# A minibinder against a bacterial damage-inducible protein

The starting design is an 82-residue minibinder that lays two helices against a bacterial damage-inducible protein. All structures and binding outcomes here are model predictions, not experimental measurements.

Target sequence: MNDELLKLSNQISDILKKLNHTVAVSESSAGGLISAHLLAIPGASAYFIGSAVLYTRKASEAFINVTDEDLTGIRSATQEYALFNARRVKEMLGTTWGIAETGASGPTGNRYGDPAGHSAIAISGLVEESVTISTNNSDRELNMIEFTKKTFEEFISVISD

Starting binder: DEALRRELVNVQGRYDRYVQEYKDALAELPRVEAALAAGRESGEGRYRLRLQRRSAEGKINWTPDMIESKARRIAELEEELS

The predicted pose of the binder on its target:
């Protein structure tokens, strides 16, 4: 576990418990770090309902029932794809919020031309938001951590506003 | 090509939805700001208004890129189908 990420997930835990809100998570290149750090806080069952690590199209098809029509004209590592995933997990798990991350952790970029360190995150729920992240770094593990950090910072910003 | 025609219909629908979201956000933002300035809400009500403001601001910022992306894809598909 990363200490900085645990500080952020503690803040998320406190806010969600006070609001009586719940969250579902979709992860791609973050690899499960978002879910793991949300789960690491005692009492997480009050707000963390579940997640999926959707690293491949097969996983999306199997775990969140993605079809070809769902994604026609949409590619991974975009805000549009992140919004789709956030909405889908929120709807499937019946949560207040859905959050999603999709990107390219490196050391190479993805097949669409996005460089290593590129990610998109989205939040769906009472309101919707999406942002793009650029770390300008090719270190895979550092990018996975940074993508998780930015996802938490954006979610805190939304739920504490 | 039936696959291309199906994609064109879907992308046009997404384009139209993003345009409508942009327009709705432009209309909503001044209403929410006026409500916040009036100060009639507190607690949970004020929290919801702040979220609505943030959502409208975000949509104004990110939907233009999506609109442009879909317009470009529509032009490509129409050229391939011509």
């Amino acid at each position: 576990m990363n200490d900085e990420l645990l500080k952020l997930s503690n803040q998320i835990s406190d806010i969600l418990k006070k609001l009586n809100h719940t969250v579902a998570v979709s992860e791609s290149s973050a690899g499960g770090l978002i879910s793991a750090h949300l789960l690491a806080i005692p009492g997480a069952s009050a707000y963390f309902i579940g997640s999926a690590v959707l690293y491949t199209r097969k996983a999306s098809e199997a775990f969140i029932n993605v079809t070809d029509e769902d994604l026609t004209g949409i590619r991974s590592a975009t805000q549009e794809y992140a919004l789709f995933n956030a909405r889908r997990v929120k709807e499937m798990l019946g949560t207040t919020w859905g959050i999603a991350e999709t990107g390219a952790s490196g050391p190479t970029g993805n097949r669409y031309g996005d460089p290593a360190g590129h990610s998109a995150i989205a939040i769906s729920g009472l309101v919707e938001e999406s942002v793009t992240i650029s770390t300008n770094n090719s270190d895979r593990e550092l990018n996975m951590i940074e993508f998780t950090k930015k996802t938490f910072e954006e979610f805190i910003s939304v739920i504490s506003d | 090509d039936e696959a291309l025609r199906r994609e064109l219909v879907n992308v046009q629908g997404r384009y139209d939805r993003y345009v409508q979201e942009y327009k709705d956000a432009l209309a909503e933002l001044p209403r929410v700001e006026a409500a916040l300035a009036a100060g009639r809400e507190s607690g949970e009500g004020r929290y919801r208004l702040r979220l609505q403001r943030r959502s409208a601001e975000g949509k104004i910022n990110w939907t233009p890129d999506m609109i442009e992306s879909k317009a470009r894809r529509i032009a490509e598909l129409e050229e391939e189908l011509s």

On binder helix 1, Arg6 forms a salt bridge with target Glu69, and Glu7 and Asn10 rest against target Thr72. Arg14 hydrogen-bonds to the target backbone at Glu69, Asp70 and Thr72, and Tyr18 to target Glu80.

On helix 2, Tyr47 touches target Asp161, Leu51 and Ser55 cover the Leu126–Val127 loop, and Arg54 pairs with target Glu129 and Glu154. Trp62 lies against target Leu83, Met66 against Gln79 and Glu80, and Lys70 reaches Gly73 and Glu80.

Each variant is built from and compared with the reference, the best design so far.

## Variant 1: E7Q

E7Q is expected to give a weaker binder. Glu7, on helix 1, lies against target Thr72, whereas the glutamine variant has no reliable docked position. The change removes a charge while keeping nearly the same shape, and the original contact does not explain why that matters.

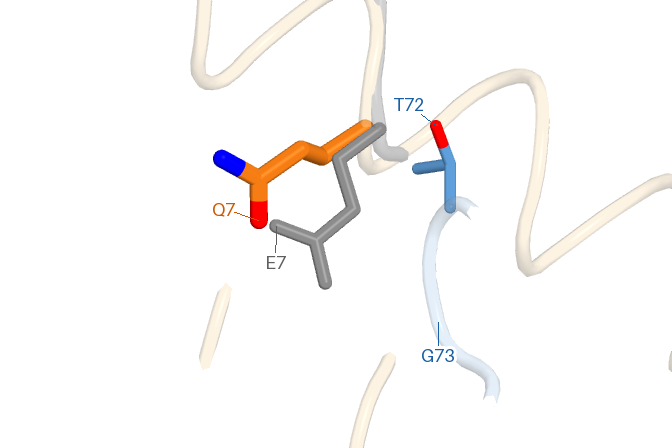
E7Q near target Thr72 and Gly73, overlaid on the reference pose, with the old side chain gray, the new one orange and target residues blue. Only one of the repeated predictions is pictured each time, with dashes for its possible hydrogen bonds; a bond that most other predictions lack is treated as absent in the text.

## Variant 2: W62F

W62F is predicted to stabilize the complex. Trp62, on helix 2, contacts target Leu83; phenylalanine keeps that contact and also reaches Glu128, Glu129 and Ser130. The smaller ring may let the helix settle closer to this stretch. Binder Lys59 gains a salt bridge with target Glu128 and Arg54 a hydrogen bond to the Ser157 backbone, although Met66 leaves target Gln79. This variant becomes the reference.

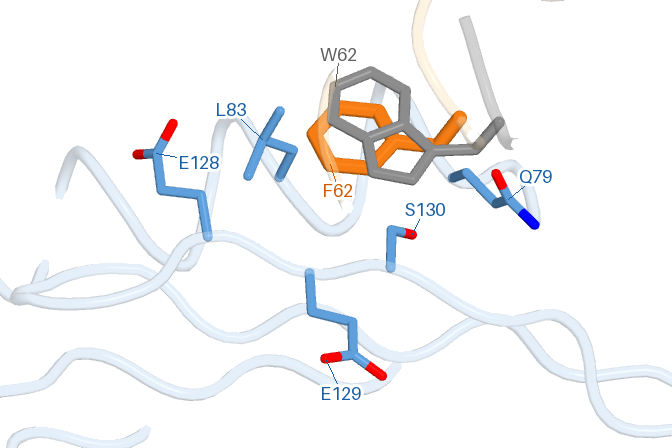
W62F with target Gln79, Leu83, Glu128, Glu129 and Ser130.

## Variant 3: S55D

With S55D, predicted affinity decreases. Ser55, on helix 2, sits against target Val127 and hydrogen-bonds to the Glu128 backbone. The aspartate variant docks differently, with Asp55 pairing with target Lys90 instead. A carboxylate probably suits the original site poorly, since target Glu128 and Glu129 are also negative.

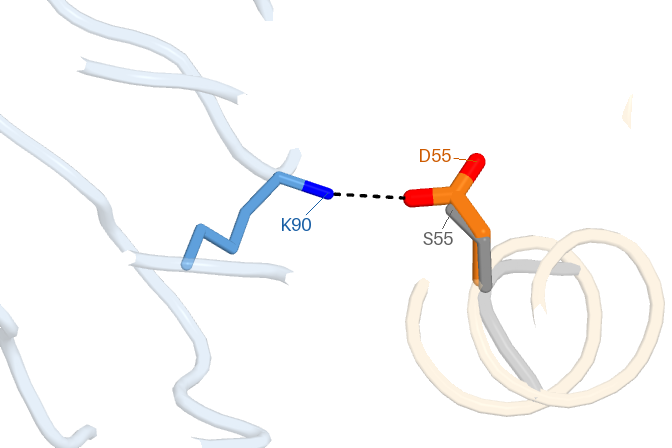
S55D with target Lys90, the old binder overlaid on the new pose.

## Variant 4: R14E

The modelled interaction gets much weaker with R14E. From helix 1, Arg14 donates hydrogen bonds to the backbone of target Glu69, Asp70 and Thr72 and leans on Thr72 and Ile74. With glutamate, no convincing placement emerges. A carboxylate cannot donate to backbone carbonyls and is likely repelled by this acidic patch.

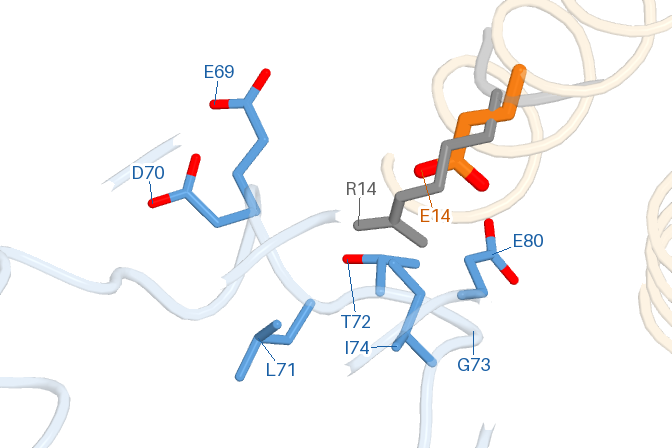
R14E with target Glu69 through Ile74 and Glu80.

## Variant 5: R6K

R6K leaves predicted affinity essentially unchanged. The starting salt bridge from helix 1 Arg6 to target Glu69 does not persist in the current reference, and lysine finds no lasting partner either. Exchanging positive residues at such a loosely engaged position appears to matter little. Arg6 stays.

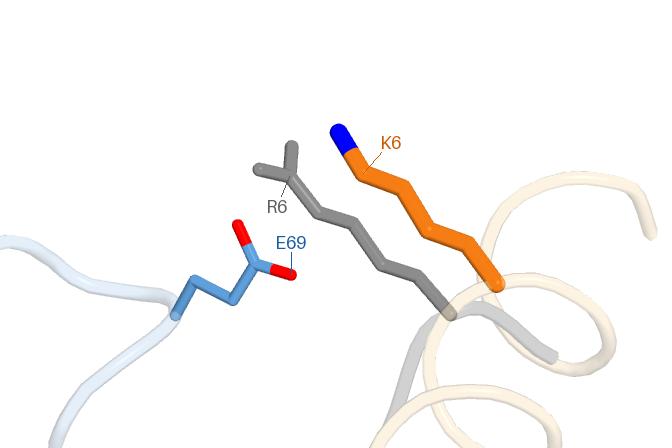
R6K with target Glu69.

## Variant 6: E7D, N10D, R14V

Together, E7D, N10D and R14V are predicted to destabilize the complex greatly. In the reference, Glu7 touches target Thr72, Asn10 grazes Glu69 and Thr72, and Arg14 bonds to the neighboring backbone. The variant cannot be placed reliably. Valine removes a long hydrogen-bond donor and Asp10 adds negative charge near target Glu69. Either could hurt, as could the shorter Asp7, but their effects cannot be separated.

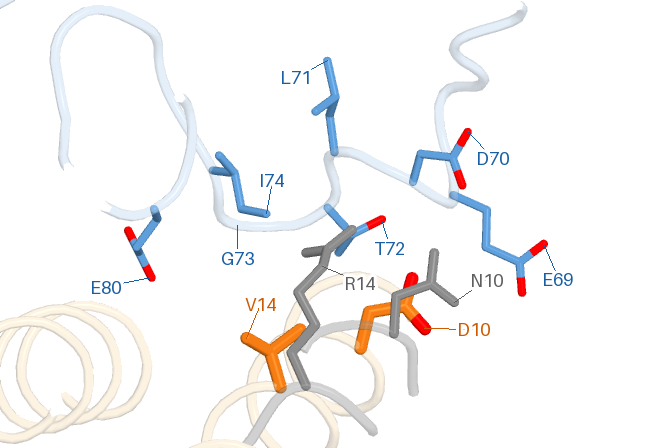
R14V and N10D with target Glu69 through Ile74 and Glu80.

## Variant 7: K70R

The K70R variant is expected to be a weaker binder. Like lysine, arginine at this helix 2 position hydrogen-bonds to the target Gly73 backbone and pairs with Glu80. However, it loses the close packing against Glu80, and binder Tyr47 loses contact with target Leu19. Since the charge is conserved, the broader guanidinium group may simply fit less well.

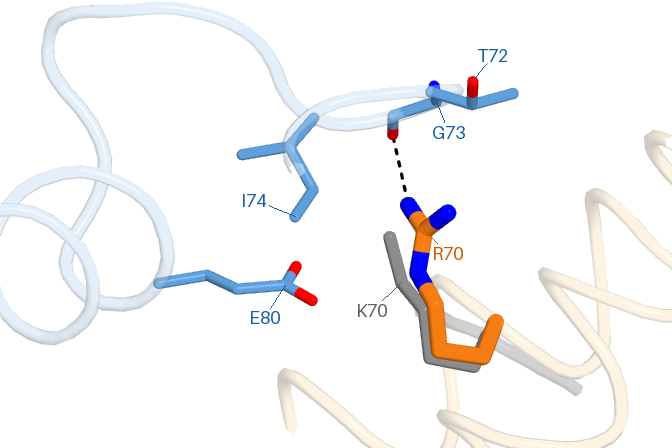
K70R with target Thr72, Gly73, Ile74 and Glu80.

## Variant 8: E21R, R48P, F62W

Predicted affinity falls sharply with E21R, R48P and F62W, and the binder's position becomes uncertain. On helix 1, Glu21 pairs with target Arg87, so arginine would bring like charges together. Arg48 has no persistent target contact, but proline may disrupt helix 2. Trp62 undoes the favorable change of variant 2. All three may contribute.

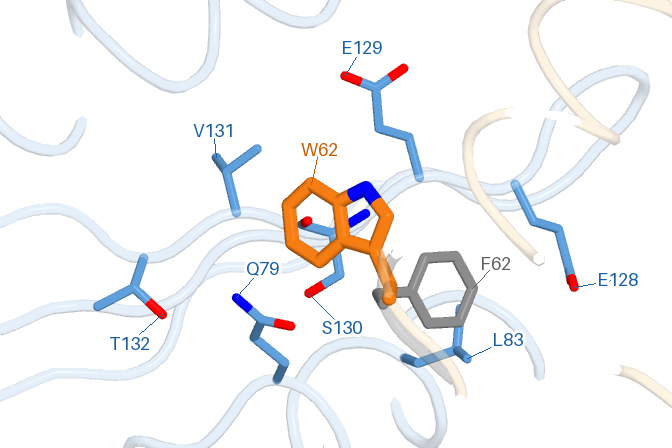
F62W overlaid on the reference pose, with target Gln79, Leu83 and Glu128 through Thr132.

## Variant 9: N10A, M66F

With N10A and M66F, the modelled interaction gets stronger. Asn10 only brushes target Glu69 and Thr72, whereas the small, helix-favoring alanine nestles against Thr72. Met66 touches target Glu80, while the broad phenylalanine ring covers Gln79 as well. Binder Arg54 gains packing against target Glu129, and Phe62 loses Ser130. Closer packing is a plausible explanation, though neither change is tested alone. Both enter the reference.

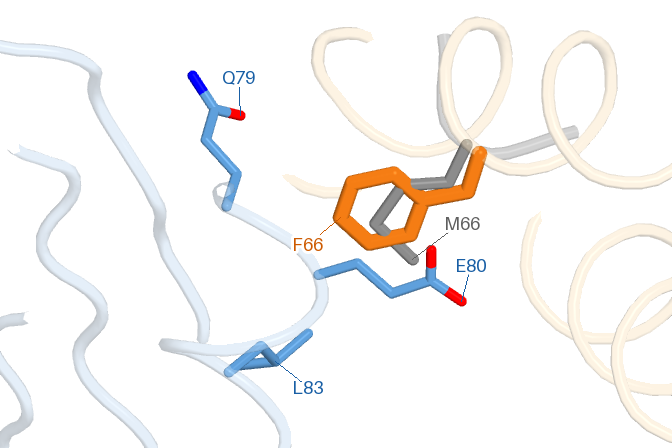
M66F with target Gln79, Glu80 and Leu83.

## Variant 10: R14K

R14K increases predicted affinity. In this reference, Arg14 hydrogen-bonds to the target Thr72 backbone; lysine bonds to the Glu69 backbone instead and still lies against Ile74. Unlike glutamate or valine, both offer a long, positive donor, which the site appears to favor. The contacts do not show why lysine does better. Lys14 is carried forward.

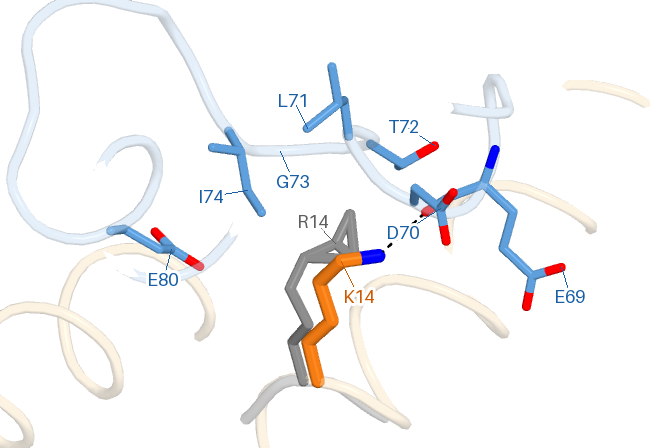
R14K with target Glu69 through Ile74 and Glu80.

## Variant 11: A3K, R48D, E57Q

The combination of A3K, R48D and E57Q is expected to bind more strongly. Position 3 on helix 1 and position 57 on helix 2 have no stable target contact before or after. Asp48 gives up the contact that Arg48 now makes with target Leu126, and binder Ala10 leaves target Thr72. These contacts do not explain the gain, which might reflect longer-range electrostatics or the binder's own stability. All three changes join the reference.

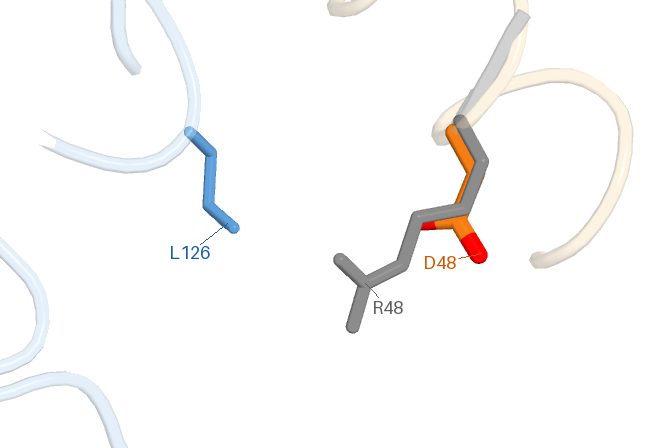
R48D with target Leu126.

## Variant 12: E7Q, V11T, F66L

E7Q, V11T and F66L together are predicted to destabilize the complex. Gln7 only skims target Thr72, where Glu7 sits closely, and position 11 remains marginal there. Leu66 keeps target Glu80 but loses Gln79, and binder Phe62 loses Glu128. Binder Lys59 pairs with target Glu128 but approaches the like-charged Arg87, while binder Glu21 nears Glu128. Looser packing and repulsion may share the cost.

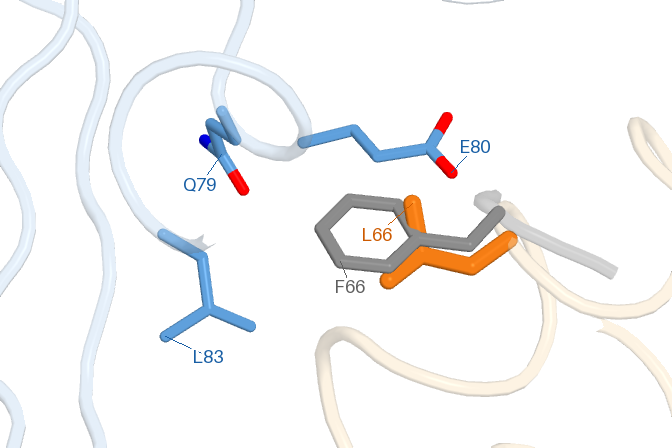
F66L with target Gln79, Glu80 and Leu83.

## Variant 13: F66L, K70R

The modelled interaction gets weaker with F66L and K70R. Leu66 again misses target Gln79. Arg70 keeps the bonds to target Gly73 and Glu80 and adds contacts with Thr72 and Ile74, while binder Lys3 and Arg6 pair with target Asp68 and Glu69. However, binder Lys14 loses its hold on Glu69 and Ile74, and Tyr18 its packing against Glu80. Arg70 may be displacing Lys14 from the shared loop, and the new salt bridges do not appear to compensate.

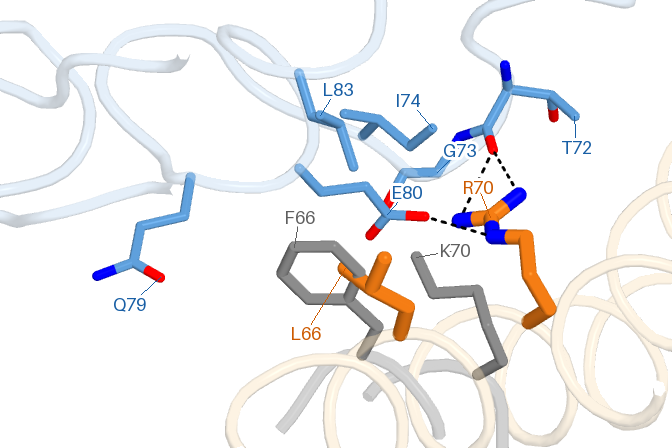
K70R and F66L with target Thr72, Gly73, Ile74, Gln79, Glu80 and Leu83.

## Variant 14: E7L, K59F

E7L with K59F is expected to give a much weaker binder. Leu7 extends the contact from target Thr72 to Asp68 and Glu69, and Phe59, on helix 2, lies against target Glu128 as lysine does. Binder Lys3 and Arg6 pair with target Asp68 and Glu69, but binder Arg17 approaches target Arg87. Both new side chains put hydrophobic surface against acidic residues, which may hinder their hydration and outweigh the added contact.

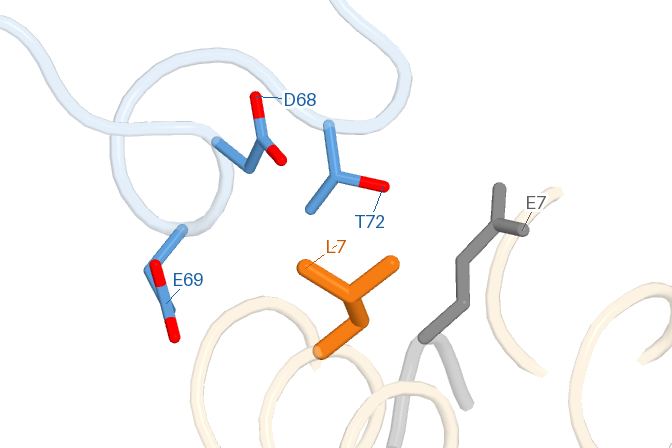
E7L with target Asp68, Glu69 and Thr72.

## Variant 15: L51A, S55N, K70L

Predicted affinity drops steeply with L51A, S55N and K70L. Ala51 scarcely reaches target Leu126 and Val127, which Leu51 covers. Asn55 preserves the serine's contacts, but Leu70 can form neither the hydrogen bond to target Gly73 nor the salt bridge with Glu80. Binder Arg54 and Phe62 also lose some packing, and Glu21 nears target Glu128, although Val11 and Tyr47 gain contacts. The losses at positions 51 and 70 are the likeliest causes, but neither is isolated.

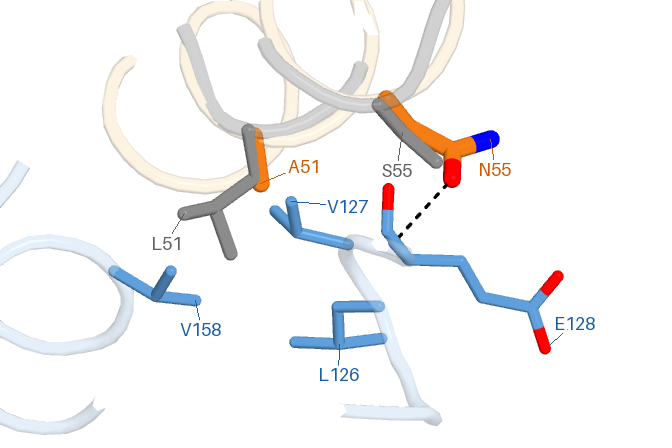
S55N and L51A with target Leu126, Val127, Glu128 and Val158.

## The final design

Variant 11 is the best overall, carrying A3K, N10A, R14K, R48D, E57Q, W62F and M66F. It is expected to bind far more strongly than the starting design, and its interface is modelled with confidence.

Final binder: DEKLRRELVAVQGKYDRYVQEYKDALAELPRVEAALAAGRESGEGRYDLRLQRRSAQGKINFTPDFIESKARRIAELEEELS

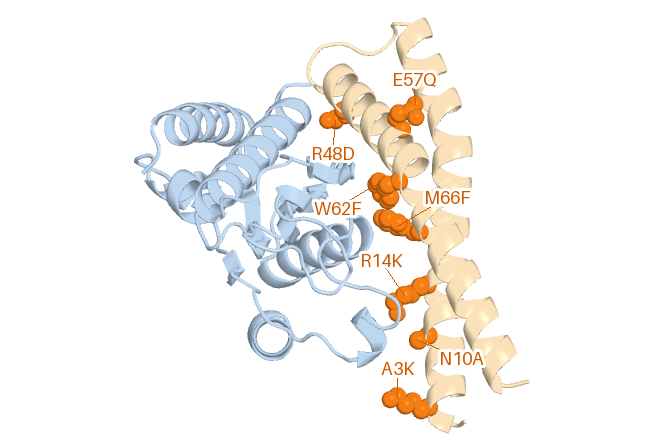
The final complex, with the target pale blue, the binder pale orange and side chains that differ from the start as orange spheres.

## What the predictions favor

This target presents an acidic surface with exposed backbone and small hydrophobic patches. The predictions favor long, positive donors at binder positions 14 and 70, preferably lysine, facing the target's Glu69–Ile74 stretch and Glu80. They favor phenylalanine at 62, against target Leu83, and, on evidence from combined changes, phenylalanine at 66 over Gln79 and Glu80 and leucine at 51 over Leu126 and Val127.

Small, neutral Ser55 suits the target backbone at Glu128. Glu7 beside target Thr72, Glu21 opposite Arg87 and Lys59 beside Glu128 are also worth keeping. Binder Arg54, paired with target Glu129 and Glu154, and Tyr18 and Tyr47 carry much of the remaining interface, although they are never varied.

The predictions argue against acidic residues at 14 or 55, arginine at 70 and tryptophan at 62. Less directly, they discourage proline within helix 2 and hydrophobic replacements for charged residues facing the target's acidic patches.